Designing a minibinder for a putative gamma-glutamylcyclotransferase

The target is a putative gamma-glutamylcyclotransferase, or possibly one domain of it.

Target sequence: MEQLFSYGTLRSKEVQMRLFNKTLTSTPDQLLGYKLKSLKIEEEFGMADYVVVVPSDNHEDTIHGVVFNVTTEDLAKVDLFESNAYRRVSVKLNSGITAWVYMES

Its site combines a loop spanning I41 to A48, a helical stretch around K77, L80 and F81, and residues L4 to L10 near the start of the chain. The binder has 92 residues, forming three helices and a short tail.

Starting binder: HMTPAERESLRQRIEKHLRGLKKMVSDQLEKVEAGGIDDPAVRQLIEDLKSLRRKIERLLARVSNKEIDLDAAVAELQQLYQEAVNTLAPGT

Co-folded model of the target and the binder:
Amino acid sequence: MEQLFSYGTLRSKEVQMRLFNKTLTSTPDQLLGYKLKSLKIEEEFGMADYVVVVPSDNHEDTIHGVVFNVTTEDLAKVDLFESNAYRRVSVKLNSGITAWVYMES
Amino acid sequence: HMTPAERESLRQRIEKHLRGLKKMVSDQLEKVEAGGIDDPAVRQLIEDLKSLRRKIERLLARVSNKEIDLDAAVAELQQLYQEAVNTLAPGT
């Protein structure tokens, strides 16, 4: 079993059913020292926005999210769905647990 | 009013974005297919990526052949980028 921190779309039960054919139990947690950055796929024509986690110069910056307990197989599926704009990184959460998070590549 | 030169510059920029988006979708499709996961969600992702690639190719052809107004092409390009984000970012 793996721990996965979500700050975005994976918190939706609809998305969970699409990816896993089940809903997941979540536990609130926080990621310290990181911030959300809004990016466009392309800037020229006001293209669709997406949000990424990036390190912050301010150690007090906090991202609020949830932790899921997922199988290695489920995590492999999430990796296939993620575009190359994201990479999966292991971090220590405010609760003290270690979890995966998708960050800017 | 846009000059003829400005209109062709806009066409070329739209084509560049469509080719870039096509490459992004094609690279992701290659990654997903190479992953070897036999799962209904992954099979649906493959079909969604193929459908998106066909839409990109059709718009690129219409832009290149001057068969679509450039304002309409920008709107369609924006919709295709949104579809790509919705298809490829569910893990955040």

All structures and binding effects here come from computation, not measurement. Each mutant is made from and compared with the parent, the best design so far, which changes only where stated. Edited positions belong to the binder, and target residues are marked as such.

Problem: Binder L45 packs against target F81, and V85 against target I41 and A48. What follows from L to F at position 45 with V to M at position 85?

Solution: Predicted binding is essentially unchanged. Binder F45 keeps the contact with target F81, while M85 only grazes target Y50, suggesting that the valine's packing is dispensable.

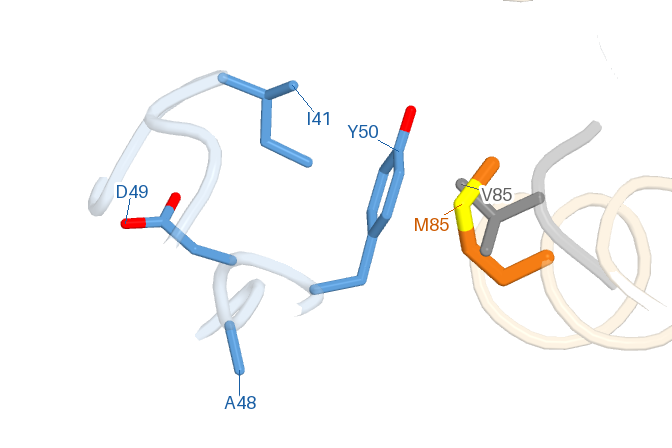
V to M at position 85 near target I41, A48 and Y50, with the old side chain gray, the new orange and target residues blue. Dashes in these pictures mark polar contacts in a single prediction; the text counts only contacts that most of the models share.

Problem: Binder R13 forms a salt bridge with target E44, and L77 touches target F45 and M47. How does R to N at position 13 with L to V at position 77 fare?

Solution: The calculation has no real preference. N13 loses the bridge, and V77 retains only target F45. New hydrogen bonds from binder Q28 and Q82 may compensate.

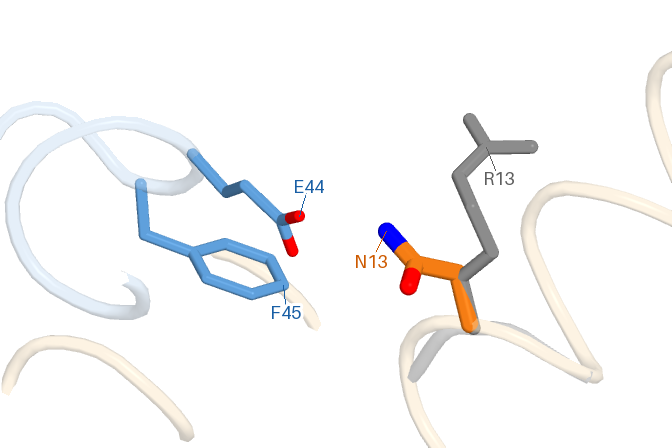
R to N at position 13 near target E44 and F45, with the old binder overlaid on the new pose.

Problem: Binder A41 rests on target L19, while A89 has little contact. What happens with A to H at position 41 and A to I at position 89?

Solution: This mutant is expected to be a weaker binder. H41 hydrogen-bonds to the target R18 backbone and touches target N21, while I89 meets target Y50 and Y86. Binder I37 and V42 lose target K77, so the added bulk may disturb neighboring packing.

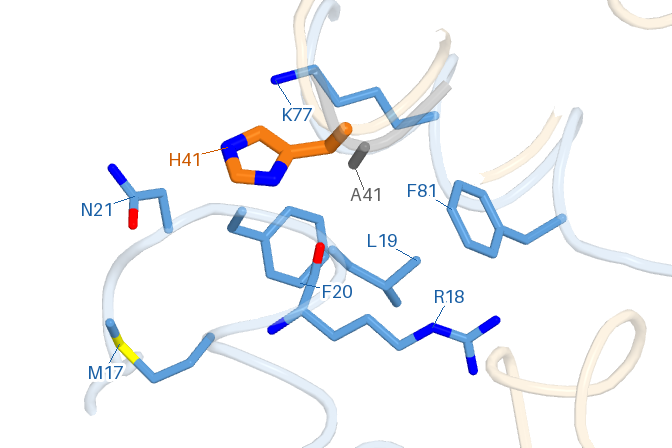
A to H at position 41 near target R18, L19 and N21.

Problem: Binder I14 and L77 both touch target F45, and L77 also reaches target M47. What comes of I to F at position 14 with L to T at position 77?

Solution: The computed result is about even. F14 still meets target F45, and T77 keeps target M47. This patch appears to tolerate different side-chain sizes.

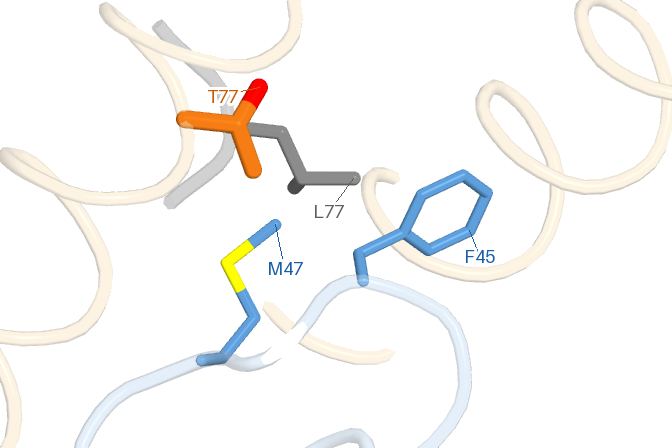
L to T at position 77 beside target F45 and M47.

Problem: Binder A89 only brushes the target, while P90 packs on target L19 and F81 and makes backbone bonds to target T9 and L10. What about A to V at position 89 with P to G at position 90?

Solution: The pair brings a predicted gain and makes the new parent. V89 takes over the packing on target L19 and F81, touches target E82 and bonds backbone to backbone with F81. G90 keeps a bond to target T9. Glycine's flexibility may let valine settle into this hydrophobic patch, though neither edit is tested alone.

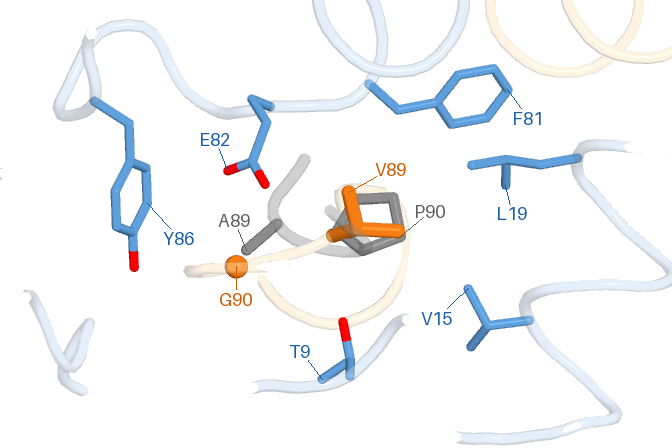
A to V at position 89 and P to G at position 90 near target T9, L19, F81 and E82.

Problem: Binder L77 touches target F45 and M47. T92 hydrogen-bonds to target S6, Y7, G8 and E82 and packs on target L10 and Y102. How does L to I at position 77 with T to F at position 92 compare?

Solution: The calculation disfavors it. I77 keeps only target M47, and F92 adds packing on target V78 but stops bonding to target E82. Since position 77 tolerates other edits, the lost hydroxyl is the likelier cause.

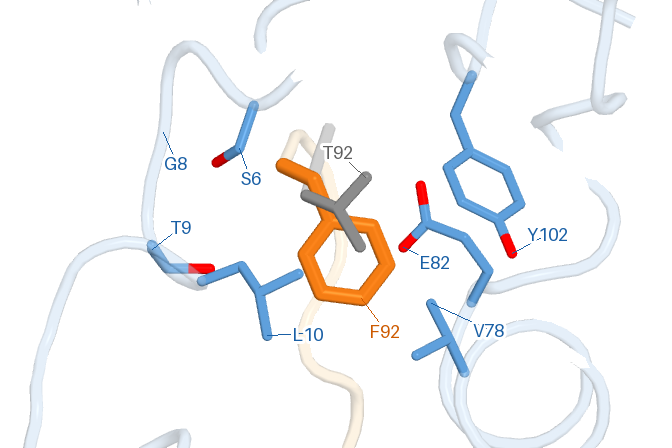
T to F at position 92 among target L10, V78, E82 and Y102.

Problem: Binder L45 packs against target F81, and Q78 bonds to the target F45 backbone. What do L to E at position 45 and Q to E at position 78 do?

Solution: They bring a large predicted loss, and no reliable bound structure emerges. Plausibly, charge is costly against target F81, or E78 cannot donate the hydrogen bond that glutamine can.

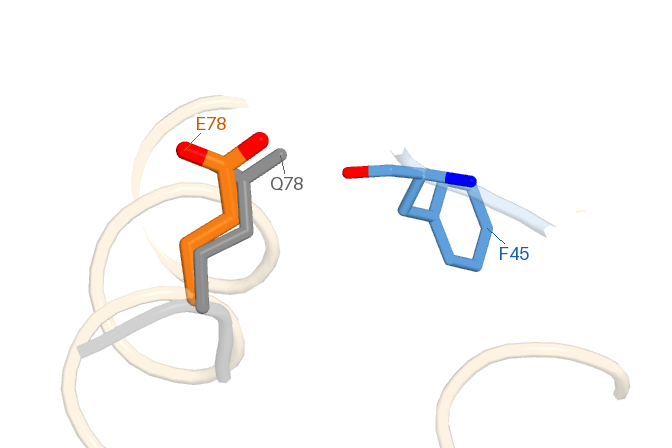
Q to E at position 78 near target F45, overlaid on the parent's pose.

Problem: Binder D39 forms a salt bridge with target K77, and T92 bonds to target S6, Y7, G8 and E82. What results from D to Q at position 39 with T to N at position 92?

Solution: A much weaker binder is expected. Q39 offers target K77 only a neutral hydrogen bond. N92 loses target S6, Y7 and L10 and the side-chain bond to E82. Either change could be responsible.

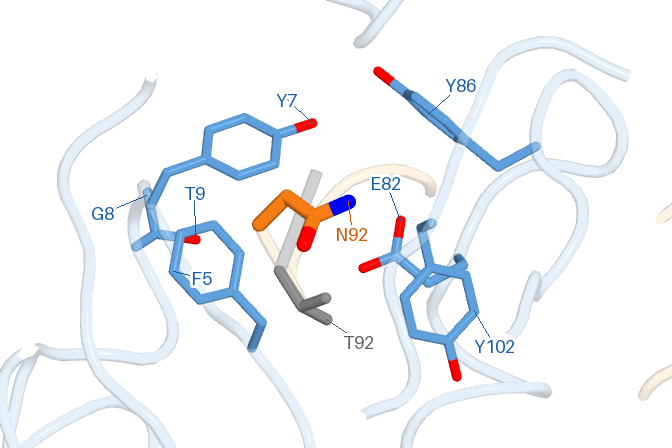
T to N at position 92 near target G8, E82 and Y102.

Problem: Binder Q28 bonds to the backbone of target L80, E82 and N84, while Q82 has no lasting contact. How do Q to M at position 28 and Q to I at position 82 fare?

Solution: The pair is computed to be unfavorable. M28 rests on target S83 and N84, and I82 stays out of contact. The likely cost is that methionine cannot replace the amide's hydrogen bonds.

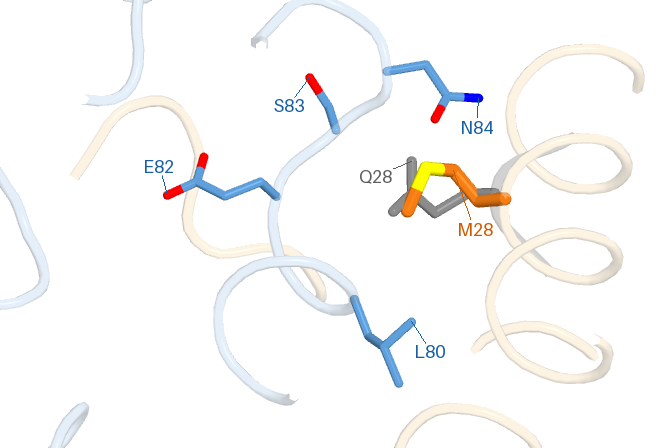
Q to M at position 28 beside target L80, E82, S83 and N84.

Problem: Binder I37 packs on target A76 and L80, and L45 on target F81. What follows from I to V at position 37 with L to Q at position 45?

Solution: The predicted loss is large, leaving the binder's placement uncertain. Both polar replacements at position 45 accompany losses whereas phenylalanine is tolerated, suggesting a need for hydrophobic packing. The shorter V37 may also contribute.

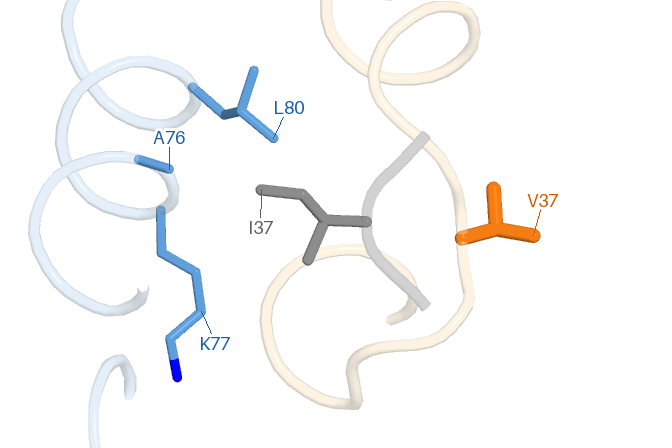
I to V at position 37 near target A76 and L80, overlaid on the parent's pose.

Problem: Binder K31 bonds to target N84 and the backbone of target D79 and E82. Like I37, it packs on target L80. What happens with K to E at position 31 and I to E at position 37?

Solution: This mutant is strongly disfavored by the calculation and has no dependable pose. Glutamates probably suit neither the acidic surroundings nor the nonpolar surface of target L80.

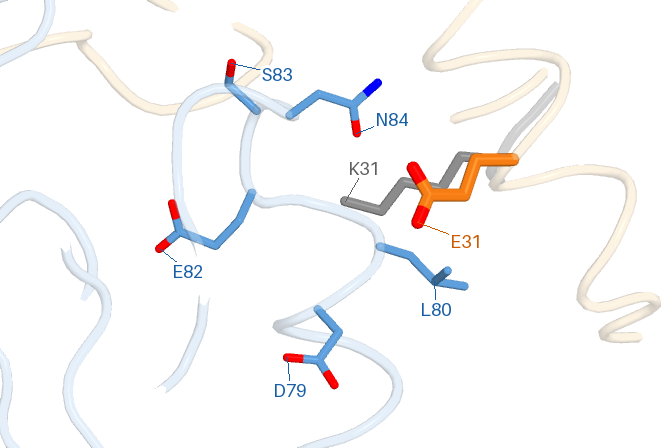
K to E at position 31 near target D79, L80 and E82, overlaid on the parent's pose.

Problem: Binder T87 makes a backbone bond to target R18, and T92 lies against target L10, E82 and Y102. What about T to I at position 87 with T to S at position 92?

Solution: The calculation favors this mutant, which becomes the parent. I87 keeps the backbone bond. S92 retains the hydroxyl bond to target E82, reaches target L4 and adds a backbone bond with target L10. The smaller residue may seat better, although I87 could share the credit.

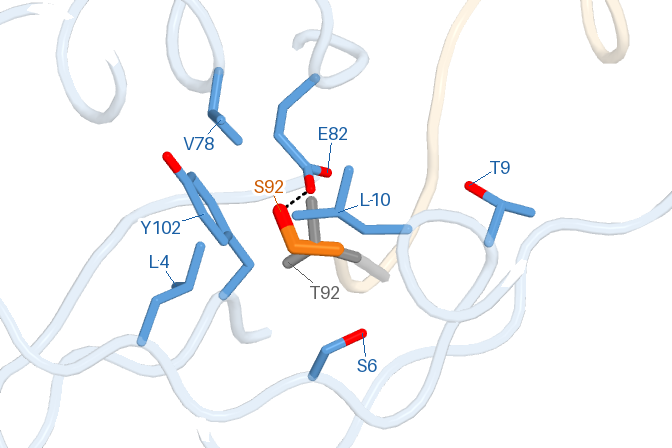
T to S at position 92 among target L4, S6, L10, E82 and Y102.

Problem: Binder D39 pairs with target K77, and Q78 contacts target F45 and M47. What comes of D to R at position 39 with Q to R at position 78?

Solution: The edits are computed to be highly unfavorable, and no trustworthy complex forms. R39 would put like charges together at target K77, and R78 may crowd the target loop.

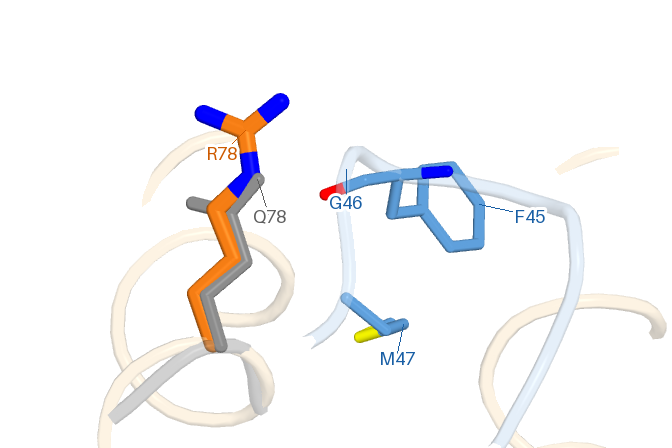
Q to R at position 78 near target F45, G46 and M47, overlaid on the parent's pose.

Problem: Binder V89 packs on target L19, F81 and E82, and S92 on target L4, L10 and Y102. How does V to A at position 89 with S to T at position 92 compare?

Solution: There is a large predicted loss. A89 makes just a backbone bond to target T9, and T92 keeps some backbone bonds but loses its packing and side-chain bond. The tail seems to need these side-chain anchors.

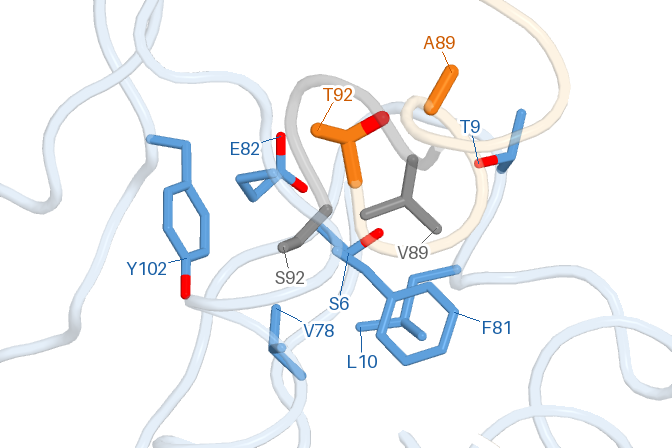
V to A at position 89 and S to T at position 92 near target L10, F81 and E82.

Problem: Binder G90 makes backbone bonds to target T9, and S92 bonds to target S6, L10 and E82. What do G to P at position 90 and S to T at position 92 do?

Solution: Binding is expected to be weaker. P90, lacking a backbone NH, leaves target T9 for target Y86, and T92 loses the side-chain bond to target E82. The drop is smaller than in the previous mutant, which shares T92, suggesting that V89 matters more than G90.

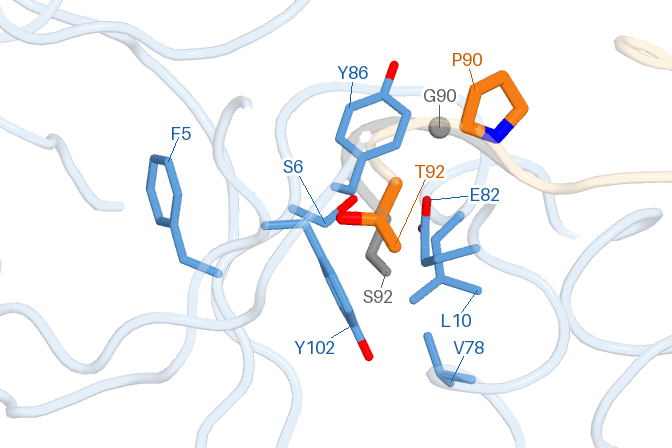
G to P at position 90 and S to T at position 92 near target L10, E82 and Y86.

Problem: Binder K31 bonds to target D79, E82 and N84, and S92 packs on target L4, L10 and Y102. What results from K to E at position 31 with S to H at position 92?

Solution: The calculation strongly disfavors the pair. E31 keeps only target N84, and H92 packs on target Y7 and Y86 instead. Glutamate cannot donate to backbone carbonyls, and histidine may be too large for serine's place.

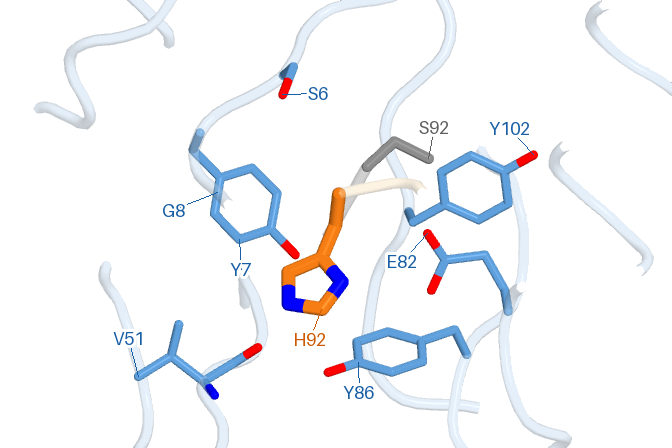
S to H at position 92 near target Y7, E82 and Y86.

The best design overall carries T to I at position 87, A to V at position 89, P to G at position 90 and T to S at position 92. It has a confidently modelled interface and is expected to be a much stronger binder than the start.

Final binder: HMTPAERESLRQRIEKHLRGLKKMVSDQLEKVEAGGIDDPAVRQLIEDLKSLRRKIERLLARVSNKEIDLDAAVAELQQLYQEAVNILVGGS

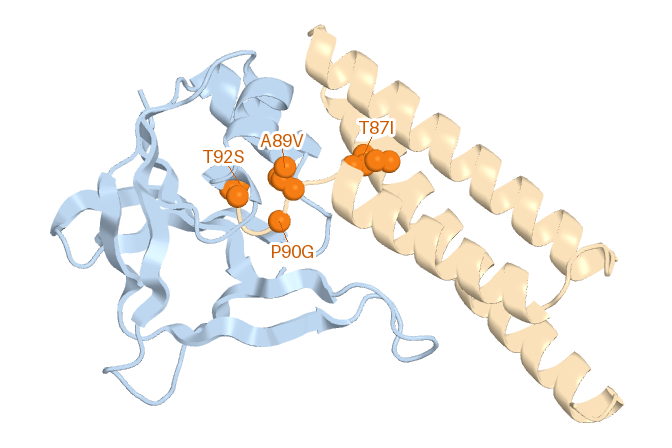
The final complex, with the target pale blue, the binder pale orange and changed side chains as orange spheres.

The predictions favor a closely fitting tail: valine at binder position 89 against target L19 and F81, glycine at 90 bonding to target T9, and a small hydroxyl side chain at 92 beside target E82. They also favor hydrophobic residues at binder positions 37 and 45 for target L80 and F81, aspartate at 39 for target K77, and hydrogen-bond donors at 28, 31 and 78 for the target backbone. Binder positions 13, 14, 77 and 85 appear more forgiving.

Because the edits come in pairs, individual effects remain inferences. Within that limit, the predictions argue against polar residues at binder position 45, charge reversals at 31 or 39, charge at 78, and bulky side chains at 92.